# Reading the interface between a minibinder and an HNH domain-containing protein

The binder covers one face of the target's C-terminal helix, the loop leading into it and a few neighboring side chains. This surface mixes small, aliphatic and aromatic residues, with charged ones around the edge. The target is an HNH domain-containing protein from a marine sediment metagenome, and the sequence used may be a single domain of it.

Target: MVRWKRGKHKKTQKSIAWDWMARWVRLKGVVATAERLGTFTTDALAQCYTCGRLVDIRRRGGGQAGHYKPRGLGGGSGTYFDERNIRVQCGSCNGFEGGRTEEFREGLVAEYDEETVQELERLHRLPSRWGPREFPGLVLYYQAEVGKLLKETGIKKWF

Starting binder, 86 residues: MRERVRRLYELVVETGLSPEFREYLRDNEEFIVDALASAFEENGIEVTRENVERLLRFYVAIAASKDGASSEEQERIFRDVDERFA

Computed backbone of the complex, before any changes:
Amino acid sequence: MVRWKRGKHKKTQKSIAWDWMARWVRLKGVVATAERLGTFTTDALAQCYTCGRLVDIRRRGGGQAGHYKPRGLGGGSGTYFDERNIRVQCGSCNGFEGGRTEEFREGLVAEYDEETVQELERLHRLPSRWGPREFPGLVLYYQAEVGKLLKETGIKKWF
Amino acid sequence: MRERVRRLYELVVETGLSPEFREYLRDNEEFIVDALASAFEENGIEVTRENVERLLRFYVAIAASKDGASSEEQERIFRDVDERFA
């Protein structure tokens, strides 16, 4: 049987860096949830940042890495890889409910402060500092950090 | 490939980077070497000392930002690393 080799585009370095950062965000959510609620990290449960529901970060449709300030709409991408701008959200909050930006913002102000969130909003309107030359470094960083979190949490690599 | 990446990693850590990062990089070697090997393989990047050093310089620049560097200082660090290996 002859299979057609697909002529589709390979993933960009930016997309690969995002995939690894998203895994990092989800694992960090599990750690934060264990600290707040005493859950076992091996259960891979993270609290949705905007509705509080516990989600399994390993399941399709479970925990997702959601942006406070969006990735691809006209306001620039200065916060695309800003760790302050990204938290675990359930699929409903991140998708169907448009990210629930008011609740997201309230969480960020509580976690940081109003000045930090305003700086994040300002940076969103600026061009990204991260270009093709930096993306391989982001891939390396988040891939290594994911490895460390998998060991720390006891979660087996699911991806 | 992983053994070649590890050998180059250890060489770069000892000879190619500032001594202040050596302890951190040695303590995290397994995770970083795994990430490097995966990055080289998945992206078709040639396994060379220069490429290992370039990626490690970006790695330490990102890690240093967690010590309270401002967004502007972080961007400056990344620019300096990129210019050395452009």
């Amino acid at each position: 049987m002859v299979r057609w080799k697909r002529g589709k585009h390979k993933k960009t370095q930016k997309s690969i860096a995002w995939d690894w950062m998203a895994r990092w965000v989800r694992l960090k959510g599990v750690v934060a949830t264990a600290e707040r609620l005493g859950t076992f990290t091996t259960d891979a449960l993270a609290q949705c940042y905007t509705c509080g529901r516990l989600v399994d970060i390993r399941r399709r449709g479970g925990g997702q890495a959601g942006h406070y300030k969006p990735r691809g709409l006209g306001g620039g991408s200065g916060t695309y890889f800003d760790e302050r701008n990204i938290r675990v959200q359930c699929g409903s909050c991140n998708g169907f409910e448009g990210g629930r930006t008011e609740e997201f913002r309230e969480g960020l102000v509580a976690e940081y402060d109003e000045e930090t969130v305003q700086e994040l909003e300002r940076l969103h309107r600026l061009p990204s500092r991260w270009g093709p030359r930096e993306f391989p470094g982001l891939v390396l960083y988040y891939q290594a950090e994911v490895g460390k979190l998998l060991k720390e949490t006891g979660i087996k690599k699911w991806f | 490939m992983r053994e070649r990446v590890r050998r180059l990693y250890e060489l770069v850590v000892e000879t190619g980077l500032s001594p202040e990062f050596r302890e951190y990089l040695r303590d995290n070697e397994e995770f970083i070497v795994d990430a490097l090997a995966s990055a080289f393989e998945e992206n078709g990047i040639e396994v060379t000392r220069e490429n290992v050093e370039r990626l490690l310089r970006f790695y330490v620049a990102i890690a240093a930002s967690k010590d309270g560097a401002s967004s502007e200082e972080q961007e400056r660090i990344f620019r300096d690393v990129d210019e050395r290996f452009a």

All structures and outcomes here are computed rather than measured, so real binding may differ. Each mutant is compared with the parent, meaning the best design up to that point.

## The C-terminal helix and its edges

Y59F, in binder helix 4, is predicted to be neutral. The tyrosine lies against target L140, Y141 and A144 and hydrogen bonds to E145. Phenylalanine keeps the ring contacts and gives up the hydrogen bond, which suggests that the hydroxyl adds little. The parent keeps its tyrosine.

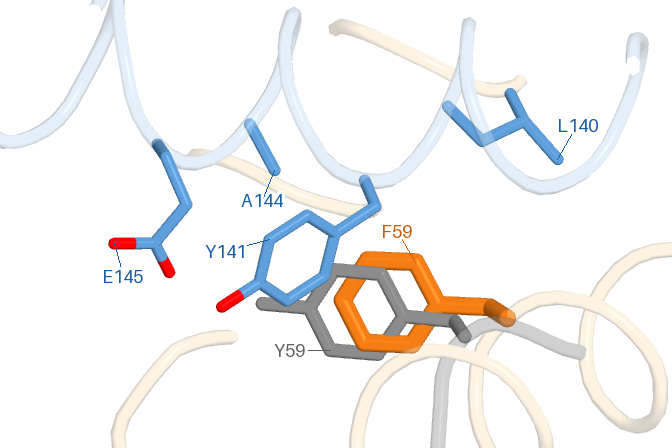
Y59F beside target L140, Y141, A144 and E145, with the old side chain gray, the new one orange and the target's residues blue. Throughout, dashed lines are the polar contacts of just the one model drawn; the discussion ignores those that don't recur across predictions.

D82Y, near the end of binder helix 5, is a large predicted loss. The aspartate forms a salt bridge with target R133, although it also sits near the like charge of E134. The tyrosine mutant cannot be placed reliably on the target. Losing the ion pair and adding a bulky ring plausibly cost more than relieving the repulsion returns.

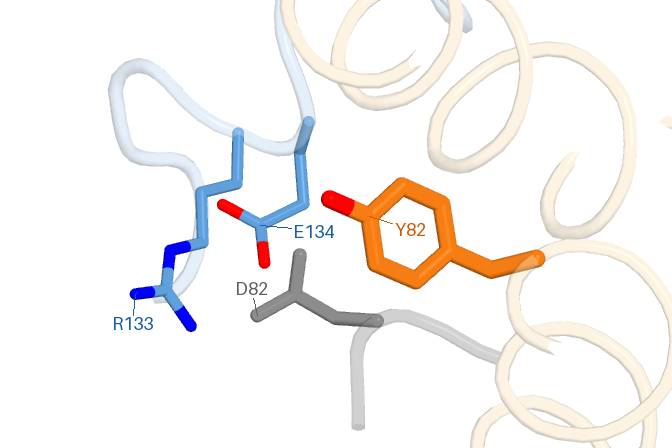
D82Y, laid onto the parent's pose, with target R133 and E134.

R54P is predicted to impair binding. The binder's arginine has no lasting contact with the target, and the mutant's position is uncertain, so contacts offer no explanation. Position 54 lies within helix 4, however, where proline would remove a backbone hydrogen bond and could distort a main binding element.

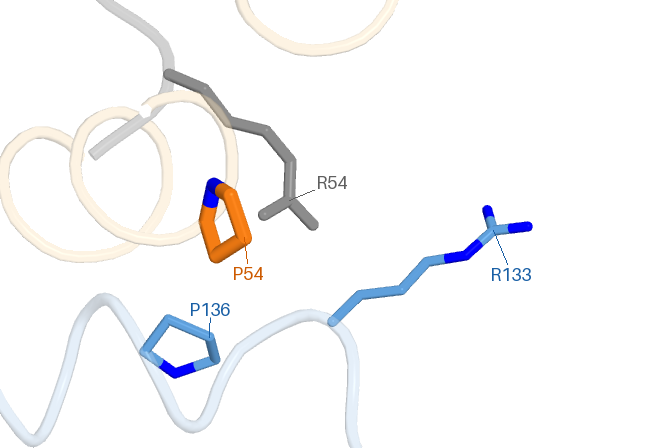
R54P, laid onto the parent's pose, with target R133 and P136.

With R54K, predicted binding is essentially unchanged, and the parent stays. Lysine keeps the positive charge and likewise finds no steady partner. The binder does shift: its F31 leaves target G147 and K148 for Y141, and its N28 loses a hydrogen bond to K148, with no evident net effect.

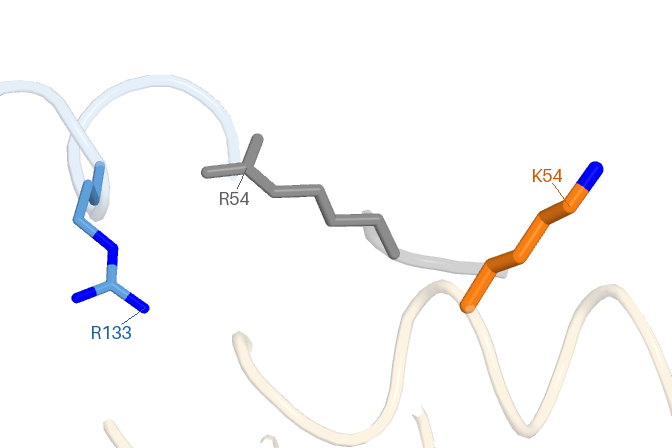
R54K with target R133.

A35F, in binder helix 3, is predicted to be strongly deleterious. The alanine's methyl group rests against target Q143 and A144, where the two helices come close. No dependable pose emerges for the mutant, probably because a phenyl ring cannot fit without forcing the helices apart.

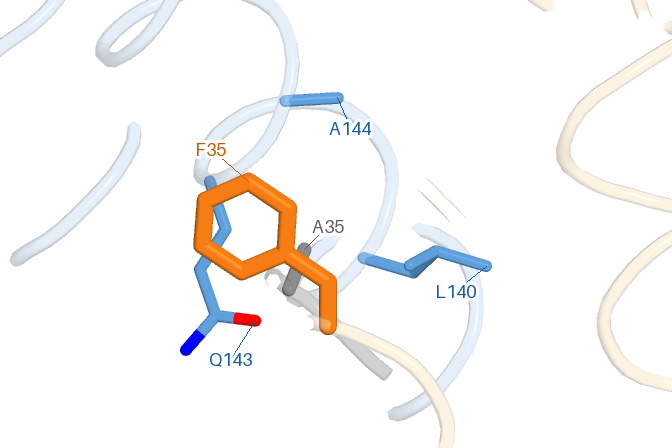
A35F with target L140, Q143 and A144.

Y24F, in binder helix 2, makes no appreciable difference to predicted binding and is not kept. The tyrosine only grazes target E145 and K148, and phenylalanine has no persistent contact. The pose moves again: target K148 trades its hydrogen bond with binder N28 for a salt bridge with binder D34, which also approaches the like charge of target E145. These changes may roughly cancel.

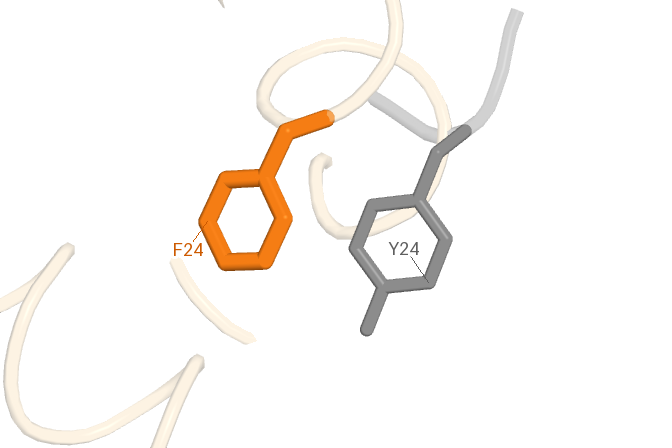
Y24F, with the parent laid onto the new pose and no target residue near enough to draw.

## The target's N terminus and the start of its C-terminal helix

R54E is predicted to improve binding, and this mutant becomes the parent. Where arginine had no settled partner, glutamate lies against target M1 and V2 and hydrogen bonds to their backbone. Farther away, binder S71 gains a contact with target L123. Since lysine changed little, the negative charge is the likely advantage, suiting a site near the target's N terminus and R133.

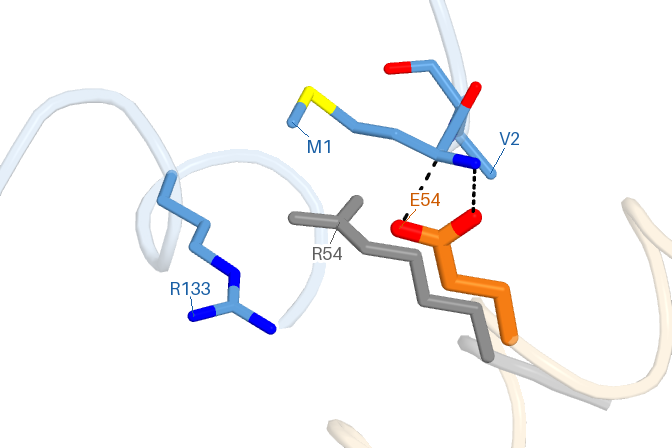
R54E with target M1, V2 and R133.

F58L, a turn farther along helix 4, is a predicted gain and is carried forward with R54E. Phenylalanine leans on target R133, whereas leucine settles against E134 and G137. Glycine leaves a shallow hollow on a helix surface, and the smaller, more flexible leucine may fit it better than a flat ring. Binder L55 also picks up target P136, while binder Y59 loses touch with A144.

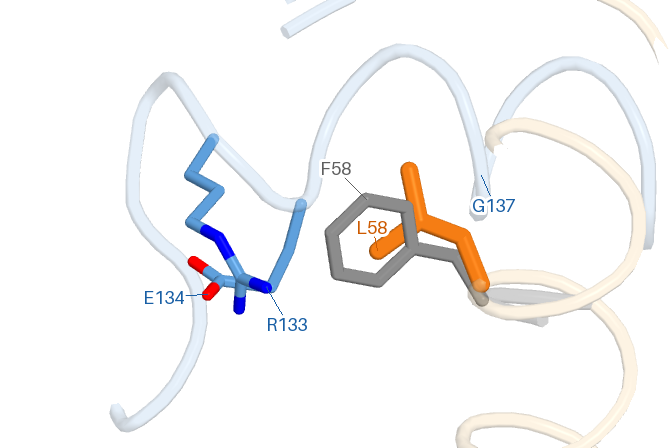
F58L with target R133, E134 and G137.

The prediction for I62A is neutral, so isoleucine stays. It touches target W130, G137, L138 and Y141, and alanine retains all but Y141. Other contacts rearrange, with binder L55 and L58 gaining target W4 while losing P136 and G137, respectively. That adjustment may compensate for the missing bulk.

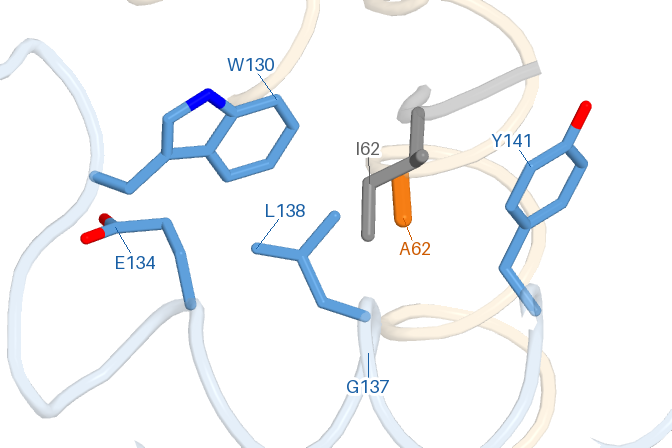
I62A with target W130, E134, G137, L138 and Y141.

L58I gives a much poorer predicted binder. Both isomers contact target E134 and G137, so the contacts do not explain the result. One possibility is that isoleucine, which branches next to the backbone, is less comfortable in the helix and cannot present the same shape to the target.

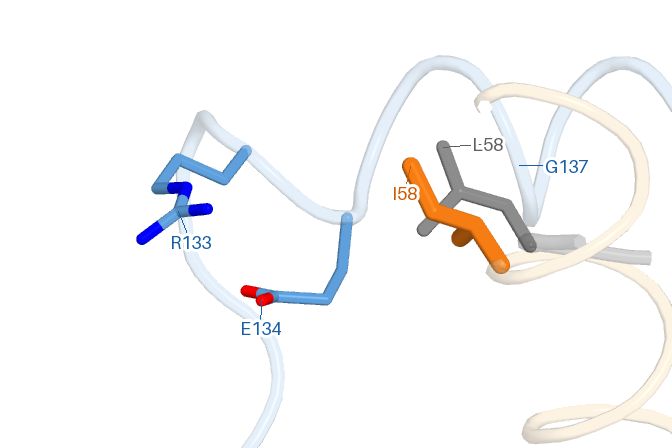
L58I with target R133, E134 and G137.

N43V, at the end of binder helix 3, is predicted to be beneficial and joins R54E and F58L in the parent. Asparagine lies against target W4 and makes a backbone-to-backbone hydrogen bond with K5. Valine instead nestles among target Q13, P136 and V139, a partly nonpolar site that should suit its methyl groups. Next door, binder E42 gains a contact with target I16 and a hydrogen bond to W20, so the benefit may come from reseating this whole end of the helix.

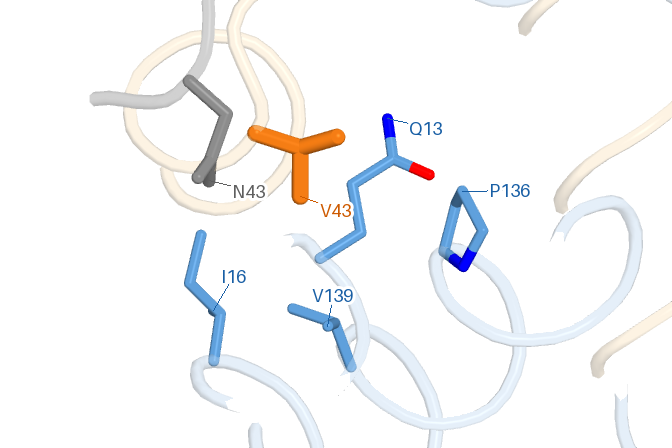
N43V, with the parent laid onto the new pose, beside target Q13, I16, P136 and V139.

R57Q is predicted to weaken binding sharply. The binder's arginine sits near target R133, an apparent repulsion, and glutamine removes it without making a stable contact of its own. Yet the salt bridge that binder E54 makes with R133 in this parent disappears, as do the contact of binder L58 with target E134 and a backbone hydrogen bond from binder S71 to target E119. R57 may help hold its neighbors in position, perhaps by pairing with E54 one turn away.

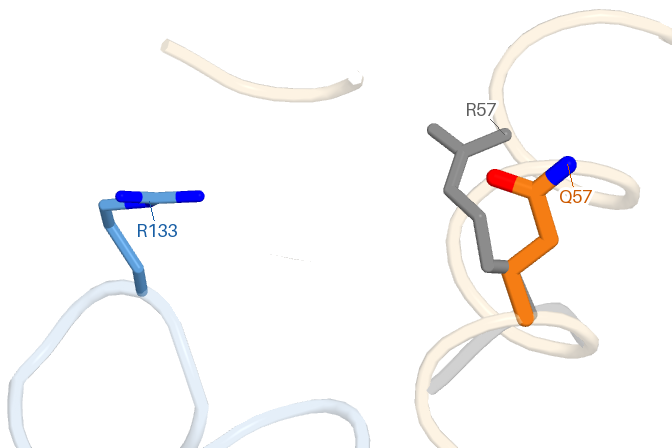
R57Q with target R133.

For L55P, the result is a large predicted loss. Leucine spans target W4 and P136, linking the N-terminal segment to the C-terminal helix, while proline touches only L140. Binder V43 also loses target P136, and binder A63 loses Y141. New contacts from binder N28 and I32 evidently do not compensate. As at position 54, proline probably disturbs helix 4, and here it removes a well-placed nonpolar side chain too.

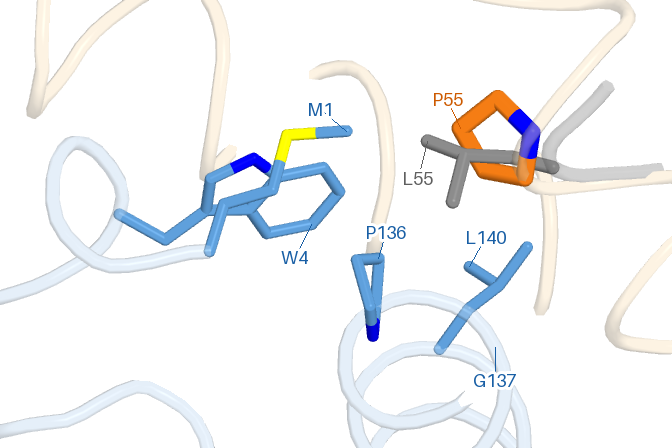
L55P with target M1, W4, P136, G137 and L140.

## Along the C-terminal helix and its charged flanks

N28H, in the loop before binder helix 3, is predicted to be deleterious. In this parent, asparagine hydrogen bonds to target E145. Histidine rests against K148 instead, and the distant bond from binder S71 to target E119 is lost as well. The small amide seems better suited to this polar edge than the ring.

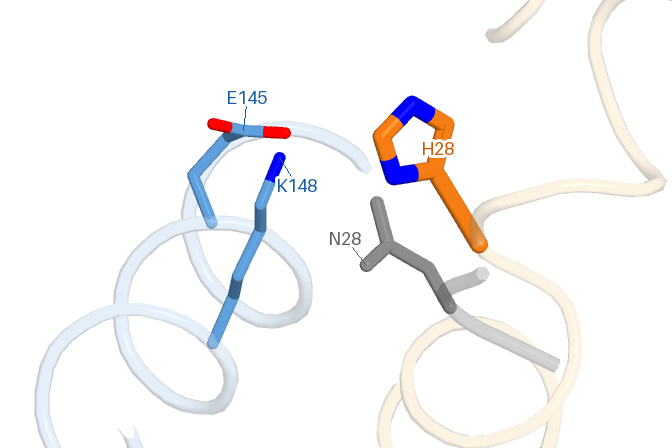
N28H with target E145 and K148.

K66W is predicted to impair binding severely. Lysine, near the end of binder helix 4, runs alongside target Y141, forms a salt bridge with E83 and hydrogen bonds to Y142. Tryptophan holds none of these contacts, and the binder shifts, separating its F31 from target A144 and its V43 from P136. A rigid, uncharged indole appears unable to replace a long chain with a positive tip.

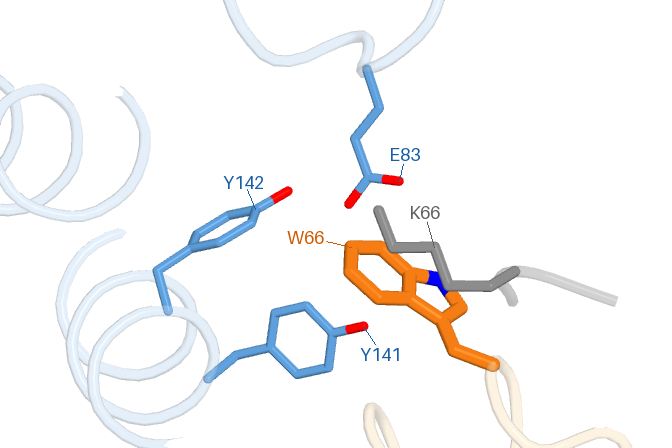
K66W with target E83, Y141 and Y142.

L58W makes a far poorer predicted binder. Tryptophan retains the leucine's contacts with target R133 and E134 but loses G137. Binder V43, I45 and E54 gain contacts with the target's N-terminal segment, while binder E42 loses I16 and W20, and V43 loses Q13. The large ring probably rides above the hollow at G137 and displaces the end of helix 3, consistent with phenylalanine also missing that glycine.

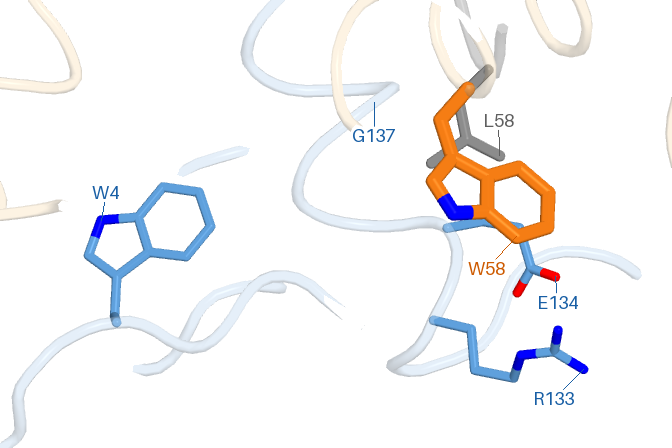
L58W with target W4, R133, E134 and G137.

K66R is predicted to be neutral, and the parent retains lysine. Arginine preserves the salt bridge with target E83 and the hydrogen bond to Y142, though it loses Y141 and comes near the like charge of R129. Set beside the tryptophan result, this suggests that positive charge and hydrogen bonding matter more here than the exact side chain.

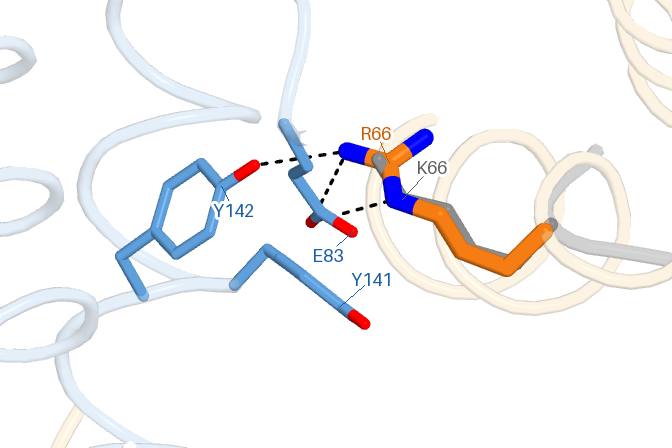
K66R with target E83, Y141 and Y142.

## The interface as a whole

The best design carries R54E+F58L+N43V. It is a far better predicted binder than the starting design, and its interface is modelled with confidence.

Final binder: MRERVRRLYELVVETGLSPEFREYLRDNEEFIVDALASAFEEVGIEVTRENVEELLRLYVAIAASKDGASSEEQERIFRDVDERFA

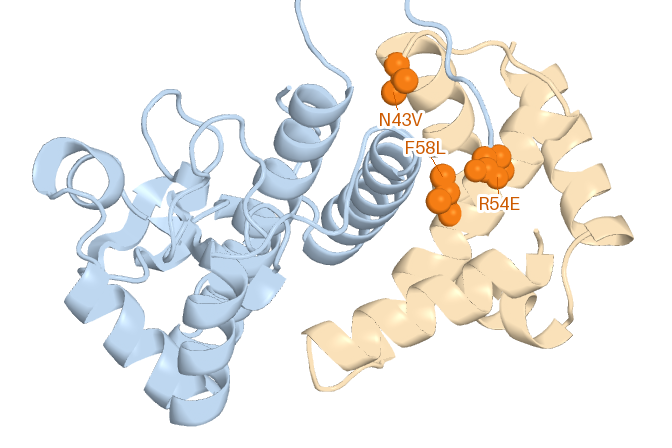
The whole final complex, with the target pale blue, the binder pale orange and the side chains that differ from the start shown as orange spheres.

The predictions favor a closely fitted nonpolar face, formed by binder helices 3 and 4, against the target's C-terminal helix. On the binder, that means a small residue at 35 opposite target Q143 and A144, valine at 43 against P136 and V139, leucine at 55 between W4 and P136, and leucine at 58 over G137. Binder position 59 accepts tyrosine or phenylalanine, and 62 tolerates alanine as well as isoleucine. Binder F31, L36 and F78 extend the modelled interface, although their importance is untested.

Around this core, the predictions favor glutamate at binder position 54, near target R133 and the N terminus, and lysine or arginine at 66, facing target E83 and Y142. They also prefer asparagine to histidine at binder position 28, and arginine to glutamine at 57 despite the nearby positive charge. They argue against proline in helix 4, isoleucine at 58, and bulky aromatic rings either where the helices approach closely, at 35 and 58, or in place of the salt bridges made by binder K66 and D82.